How does a small helical protein grip a surface where greasy and charged side chains sit side by side? That is the problem posed by this site on TusB, a sulfurtransferase complex subunit from a Candidatus Lokiarchaeota archaeon. A binder has to cover leucines, valines and a tyrosine while also accommodating several acidic groups and an arginine.

Target sequence: MNEKNTIVYLYGFSTRRDDLLESLIKILNEQIQQKVNTSIILIQDGVIGTSQKSKIPLALEKLIKLPITIYAIIPDMQARGIDSIDLRNNIKAIDYEDLVDILVASPKIVSWV

Starting binder: SREEELFRIILEIVRKMIKRAAEEFAASGGSEEEARKALERVEEMAQELMELFLRRIRERESQ

The two are predicted to dock like this:
């Protein structure tokens, strides 16, 4: 695995803004095609819709089908009534300690917050 | 530097936490007491995040 070819995206806007998240998905698809090891961390309003119990926003549904690692931050989920036990498949719940570890370890971070 | 870039990202996350709390309070029409409690919760979350970040940076410097 080429760790030099790794990008982490932070996404903090509402997942109900289909146009914005779809724009990011186009970029993520380019990263995937270029074999970049790509992950995304959903924070703030970016956690909206990550519960299996809620309607999934259209763009979020597209995001979770990508071959990338998807994280959602527990404090922001809790603030919005989302229990991590109810997270959709392929989304991993992380706390602030995990967030810091990922950011510190990542060679490139792109922030959409 | 790398640490400065990370610090700037963490500060932007914190800034957004505070901005969001202020916007939600304004939209809710809540009391001054509810606003104070909401701001305190955001400040505690921001402090926790910053402390974790600084600790992790110091740990890397000691290696």
């Amino acid at each position: 695995m080429n760790e030099k070819n790794t990008i982490v995206y932070l996404y903090g806007f509402s997942t109900r803004r289909d146009d914005l998240l779809e724009s990011l998905i186009k970029i993520l698809n380019e990263q995937i095609q270029q074999k970049v090891n790509t992950s995304i961390i959903l924070i703030q309003d970016g956690v909206i819709g990550t519960s299996q119990k809620s309607k999934i926003p259209l763009a979020l549904e597209k995001l979770i089908k990508l071959p990338i690692t998807i994280y959602a931050i527990i404090p922001d989920m809790q603030a919005r009534g989302i229990d991590s036990i109810d997270l959709r498949n392929n989304i991993k719940a992380i706390d602030y300690e995990d967030l810091v570890d990922i950011l510190v370890a990542s060679p490139k971070i792109v922030s959409w917050v | 530097s790398r640490e400065e870039e990370l610090f700037r990202i963490i500060l932007e996350i914190v800034r957004k936490m505070i901005k969001r709390a202020a916007e939600e309070f304004a939209a809710s029409g809540g009391s001054e007491e509810e606003a104070r409690k909401a701001l305190e919760r955001v400040e505690e979350m921001a402090q926790e995040l910053m402390e974790l970040f600084l600790r992790r940076i110091r740990e890397r410097e000691s290696q």

The binder has 63 residues and approaches with two helices. Helix 1 runs past target L103, V104, I109 and Q44, while helix 2 lies along target Y96, E97, V100 and D101. Each variant is compared with the parent, the leading design at that point. All structures and outcomes here are model predictions, with no experimental test behind them.

## Variant 1: K16I

K16I, in helix 1, outperforms the starting design in silico and becomes the parent. The lysine lies against target Q44 and V113 and hydrogen bonds to the V113 backbone. Isoleucine gives up that bond but keeps both neighbors, while binder E12 gains a hydrogen bond to target S111 and contact with V113. The lysine's charge therefore seems dispensable.

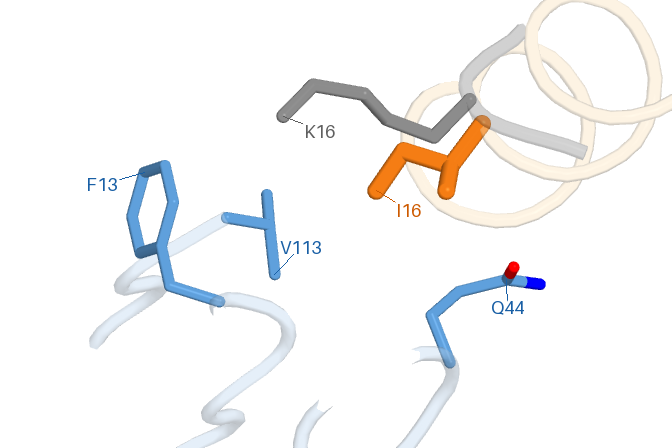
K16I beside target F13, Q44 and V113, with the old side chain in gray, the new one in orange and target residues in blue. These views use one predicted model apiece and draw its polar contacts as dashes; some don't hold up in repeat predictions, and the text doesn't count them.

## Variant 2: R2M/F53Y

The calculation strongly disfavors R2M/F53Y and cannot place the binder reliably. In the parent, binder R2 hydrogen bonds to the backbone of target L103, V104 and S106, which methionine's side chain cannot do. Binder F53, in helix 2, rests on target V100, where tyrosine would bring a hydroxyl toward a nonpolar surface. Either change could be responsible.

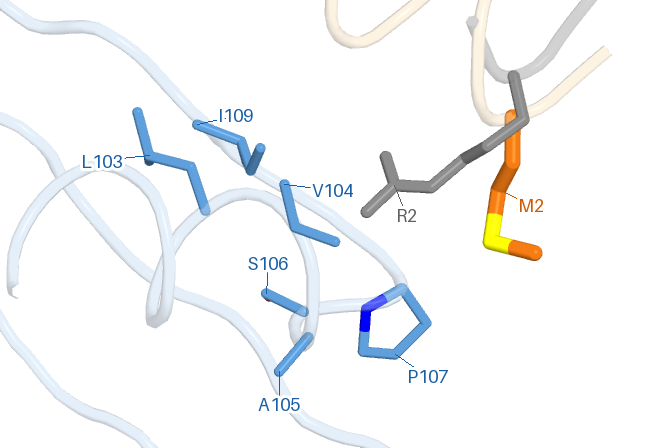
R2M and the target stretch from L103 to P107, with I109.

## Variant 3: I9V/M17Q/R60Y

I9V/M17Q/R60Y underperforms in silico. Binder V9 still reaches target I109, and Q17 trades methionine's contact with target Y96 for a hydrogen bond to target D76. Binder Y60 stays against target V104 but loses arginine's bond to its backbone, and binder R56 leaves V104 too. The new polar contact apparently fails to cover these losses.

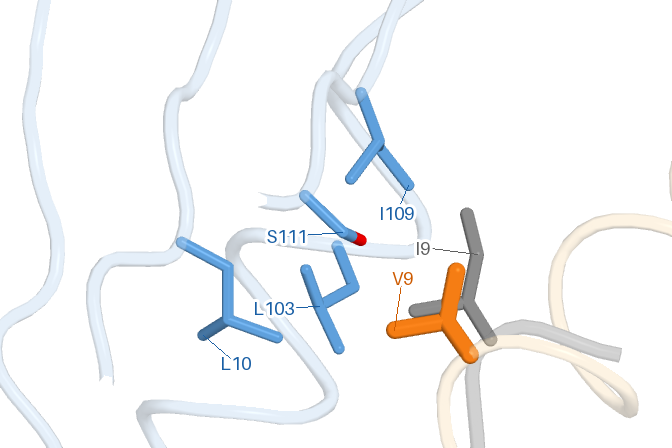
I9V among target L10, L103, I109 and S111.

## Variant 4: R8P

R8P is heavily disfavored by the calculation, leaving the binding geometry uncertain. Binder R8 has no lasting contact with the target, so the likely cause is internal. Proline lacks the amide hydrogen that a helix needs, and it probably distorts helix 1.

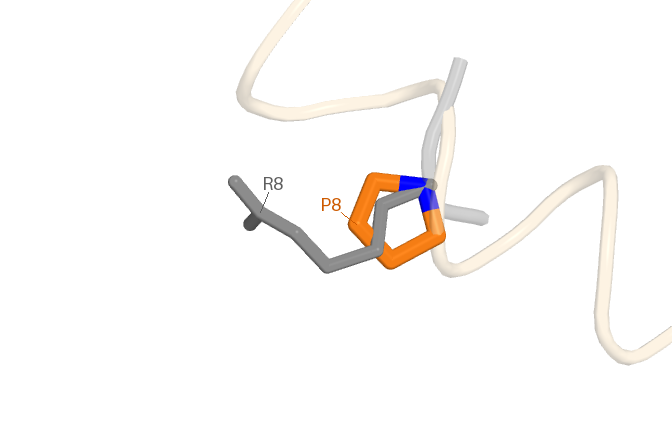
R8P, with no target residue close enough to draw.

## Variant 5: M45F/L52F/R56Y

M45F/L52F/R56Y underperforms badly in silico, and no dependable complex emerges. In the parent's helix 2, M45 and L52 both touch target Y96, and R56 lies over target V100 and V104 while forming a salt bridge with target D101. Three rigid rings may crowd this face, and tyrosine cannot replace the charge pair.

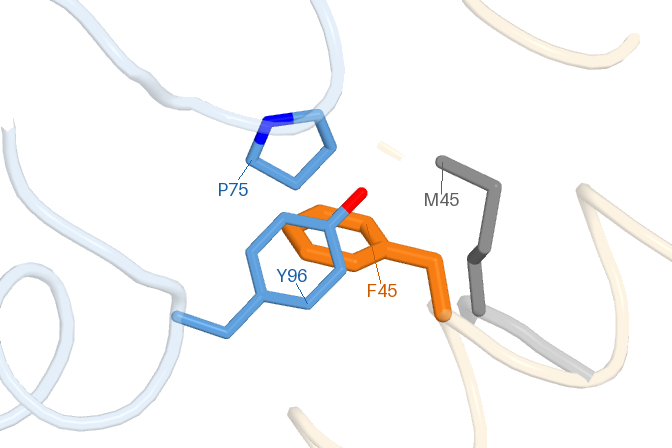
M45F near target P75 and Y96, with the variant laid onto the parent's pose.

## Variant 6: I16G/R20K

The calculation favors I16G/R20K, making it the new parent. Binder G16 only grazes target Q44 and no longer meets V113, and binder I13 loses contact with target L10. Binder K20 drops arginine's salt bridge with target D45 and settles against target R80, still close to a like charge. These mostly lost contacts do not explain the gain.

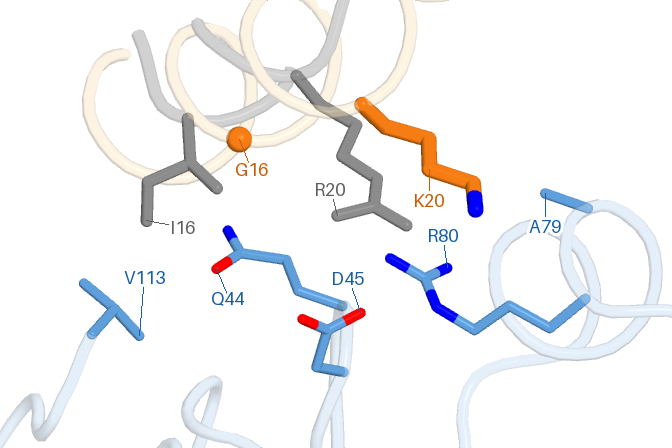
R20K and I16G with target Q44, D45, A79, R80 and V113.

## Variant 7: E12L

E12L outperforms the parent in silico and is carried forward. The glutamate already touches target V113. Leucine keeps that contact, and its backbone gains a hydrogen bond to target Q44. A nonpolar side chain plausibly suits the valine in this parent, though the new bond suggests that a small shift of helix 1 also contributes.

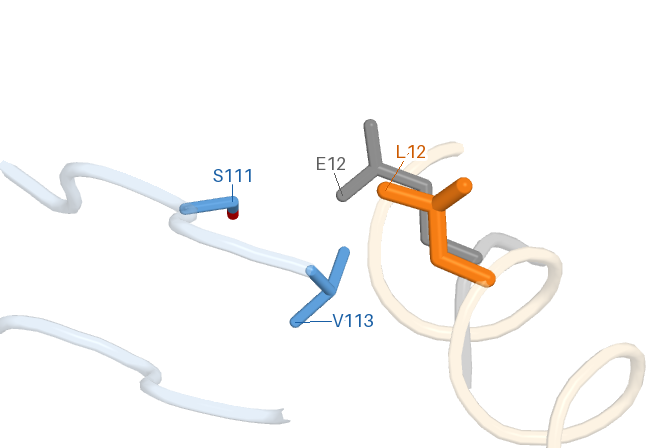
E12L next to target S111 and V113.

## Variant 8: E24V/L49S

With E24V/L49S, the calculation strongly prefers the parent and finds no trustworthy placement. Binder E24, in helix 1, merely brushes target A79, whereas L49, in helix 2, sits against target Y96. Swapping leucine for a small polar serine would uncover part of that ring. This is the likelier culprit, although the two substitutions are not separated.

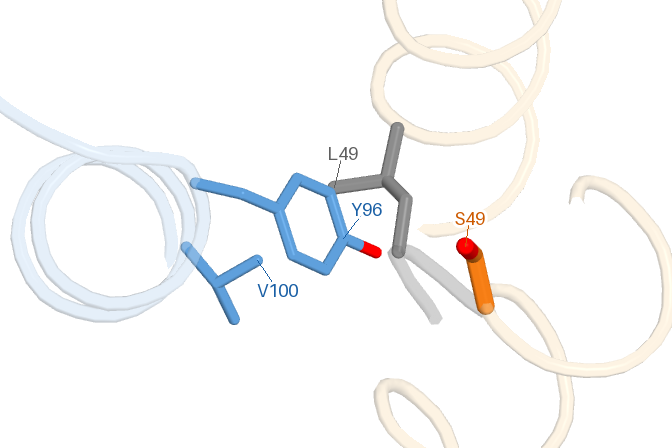
L49S near target Y96 and V100.

## Variant 9: R60Y

On its own, R60Y is disfavored by the calculation. Arginine, near the end of helix 2, hydrogen bonds to the backbone of target V104. Tyrosine lies against that valine instead, and binder I57 joins it. In this parent, the extra nonpolar contact seems a poor exchange for a hydrogen bond.

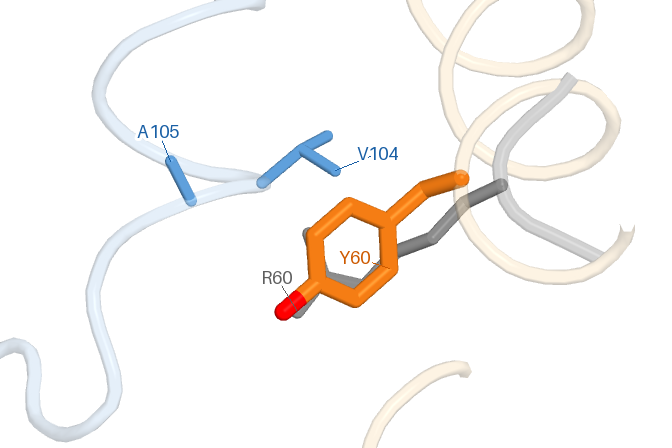
R60Y beside target V104 and A105.

## Variant 10: R2W/K20R

R2W/K20R underperforms by a wide margin in silico. Binder W2 leans on target V104 but loses arginine's bonds to the L103 and S106 backbone. Binder R20 gives up lysine's packing against target A79 and R80 while remaining near R80's positive charge. Binder M45 and L52 gain contacts with target Y96 and V100, respectively, without rescuing the design. A second setback involving R2 hints that its bonds matter, but again it has not changed alone.

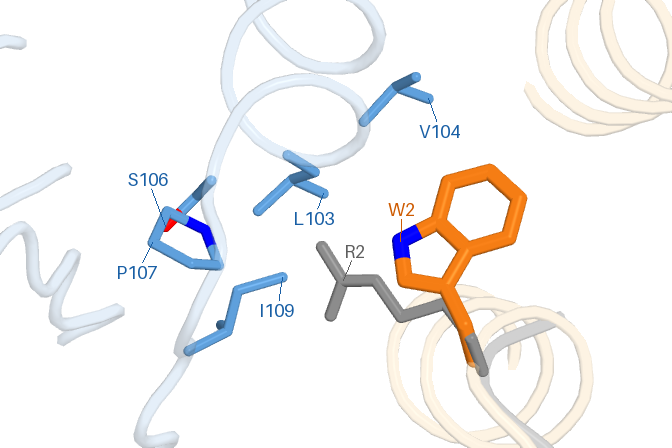
R2W with target L103, V104, S106, P107 and I109.

## Variant 11: R41Q/L52T/R60Y

R41Q/L52T/R60Y is favored by the calculation and takes over as parent. In helix 2, Q41 makes slight contact with target A79, and the smaller T52 keeps leucine's contacts with target Y96 and E97. Binder Y60 gives up the bond to the target V104 backbone and lies against that residue, but this time it also hydrogen bonds to target D101.

Helix 1 adjusts as well. Its I13 gains target L10 and I43 and a backbone bond to Q44, while L12, M17 and K20 lose packing against target V113, Y96 and A79, respectively. Since R60Y alone is disfavored, its companions may reseat the binder so that the hydroxyl finds a partner.

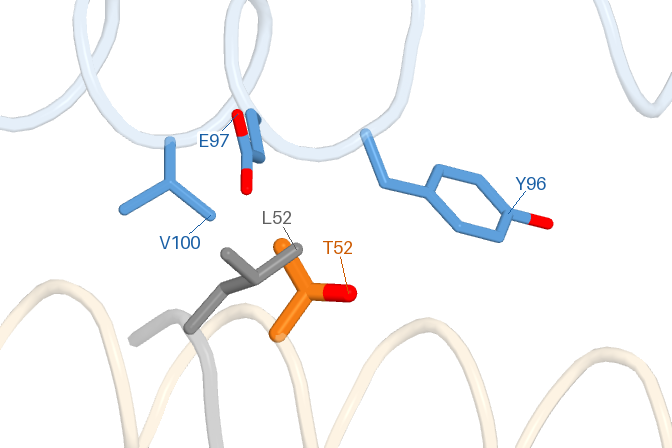
L52T by target Y96, E97 and V100.

## Variant 12: I9T

I9T performs about as well as the parent in silico and is not kept. Isoleucine rests on target I109, while threonine only skims target L10, L103, I109 and S111. Close packing at this helix 1 position appears to be optional.

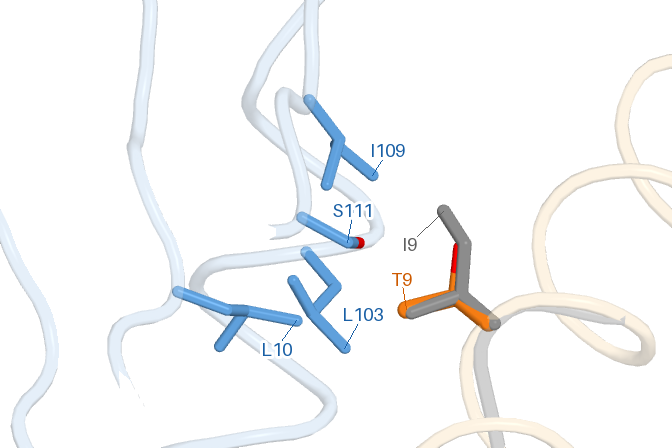
I9T surrounded by target L10, L103, I109 and S111.

## Variant 13: L12E/A26I/R56K

The calculation is essentially indifferent to L12E/A26I/R56K, so the parent stays. Binder L12 is by now only loosely touching target S111 and V113, and glutamate offers a hydrogen bond to S111, which may be why leucine's earlier advantage does not show. Binder position 26 remains off the interface. Binder K56 loses target E97 but preserves the V100 contact and D101 salt bridge, suggesting that either long cation can serve.

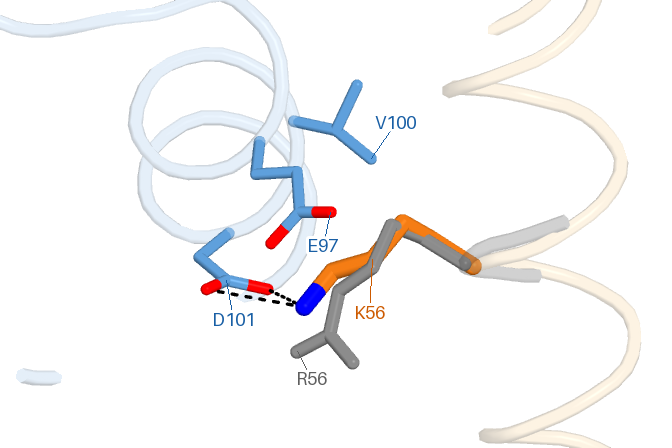
R56K alongside target E97, V100 and D101.

## Variant 14: Q47S

Q47S makes no real difference in silico and is left behind. Neither side chain at this helix 2 position engages the target consistently. Binder I13 loses its contact with target L10, at no evident cost.

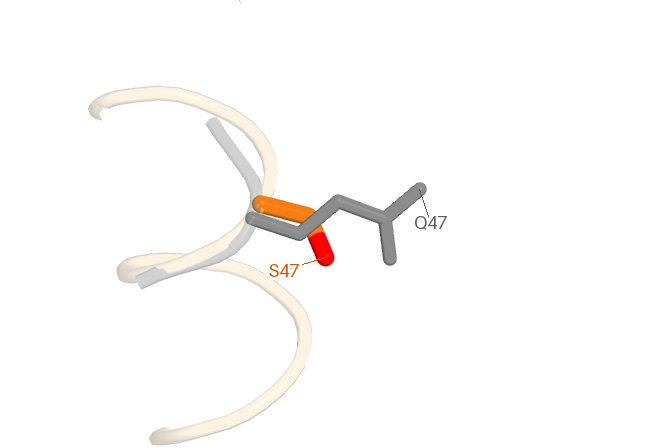
Q47S, with no target residue within drawing range.

## Variant 15: L49Y

L49Y is sharply disfavored by the calculation, which no longer settles on a credible complex. The binder's leucine fits against target Y96, and a larger, rigid ring with a hydroxyl may have no room there. Together with the serine variant, this suggests a need for a medium-sized nonpolar side chain.

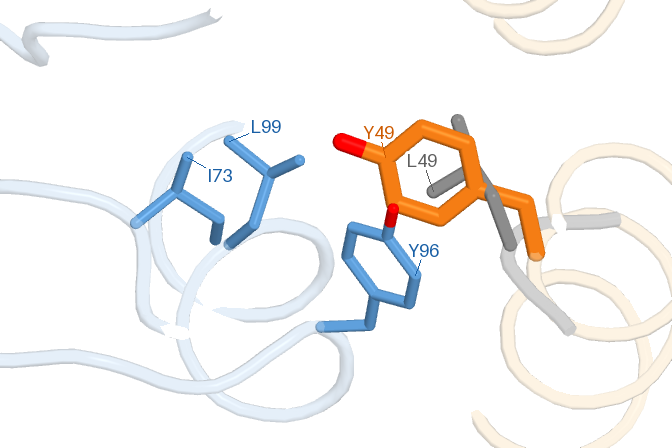
L49Y near target I73, Y96 and L99, with the variant overlaid on the parent's pose.

## Variant 16: L12Y/E48S

L12Y/E48S underperforms the parent in silico. Binder Y12 makes only glancing contact with target V113 and misses S111, while S48 still meets target Y96, presumably covering less of it than glutamate does. Binder K20 is no longer close to target R80's charge, yet the design does not benefit overall. The contacts offer no clear cause.

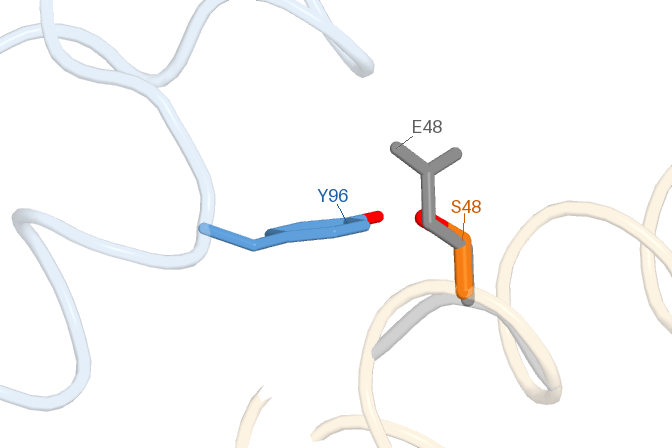
E48S against target Y96.

## Variant 17: I9F

I9F comes out level with the parent in silico and is not adopted. Phenylalanine extends beyond target I109 to L10 and S111, while binder I13 loses L10. The ring may simply take over its neighbor's contact, for no net gain.

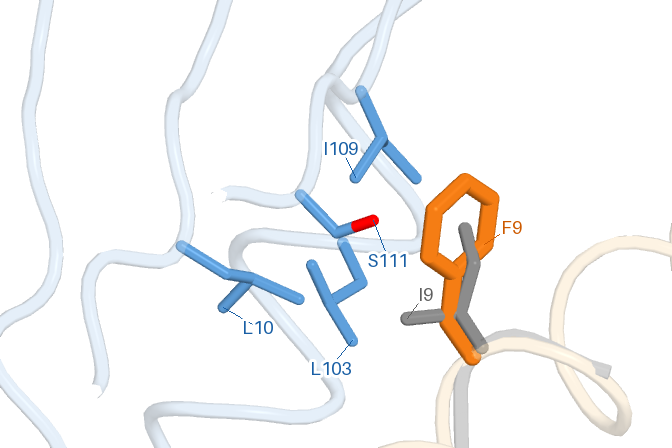
I9F amid target L10, L103, I109 and S111.

## What the target wants

The best design overall is variant 11, which carries E12L/K16G/R20K/R41Q/L52T/R60Y relative to the start. It far outperforms the starting binder in silico, and its interface is modelled with confidence.

Final binder: SREEELFRIILLIVRGMIKKAAEEFAASGGSEEEARKALEQVEEMAQELMETFLRRIREYESQ

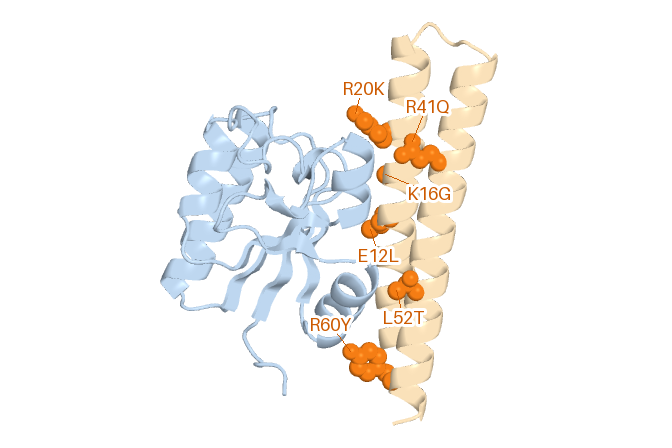
The whole final complex, with the target in pale blue, the binder in pale orange and side chains that differ from the start as orange spheres.

On helix 1, the predictions favor keeping R2 as a hydrogen bond donor to the backbone of target L103, V104 and S106. Nonpolar L6 covers target L103 and V104, I13 covers target L10 and I43, and K20 pairs with target D45 in the final model despite nearby R80. Binder position 9 accepts isoleucine, threonine or phenylalanine, and position 16 can be as small as glycine, at least alongside K20.

On helix 2, they favor leucine at position 49, joined by E48 and a compact T52 around target Y96, with M45 against target P75 and D76 and F53 on target V100. The target's acids are met by binder R55 at E97 and by arginine or lysine at binder position 56 at D101. Tyrosine at position 60 is favored only in the combination where it also reaches D101.

The predictions argue against proline within helix 1, tyrosine at binder position 49 and several new aromatic rings at once along helix 2. With less certainty, since those substitutions came with others, they also discourage serine at position 49 and replacing R2 with a hydrophobic residue.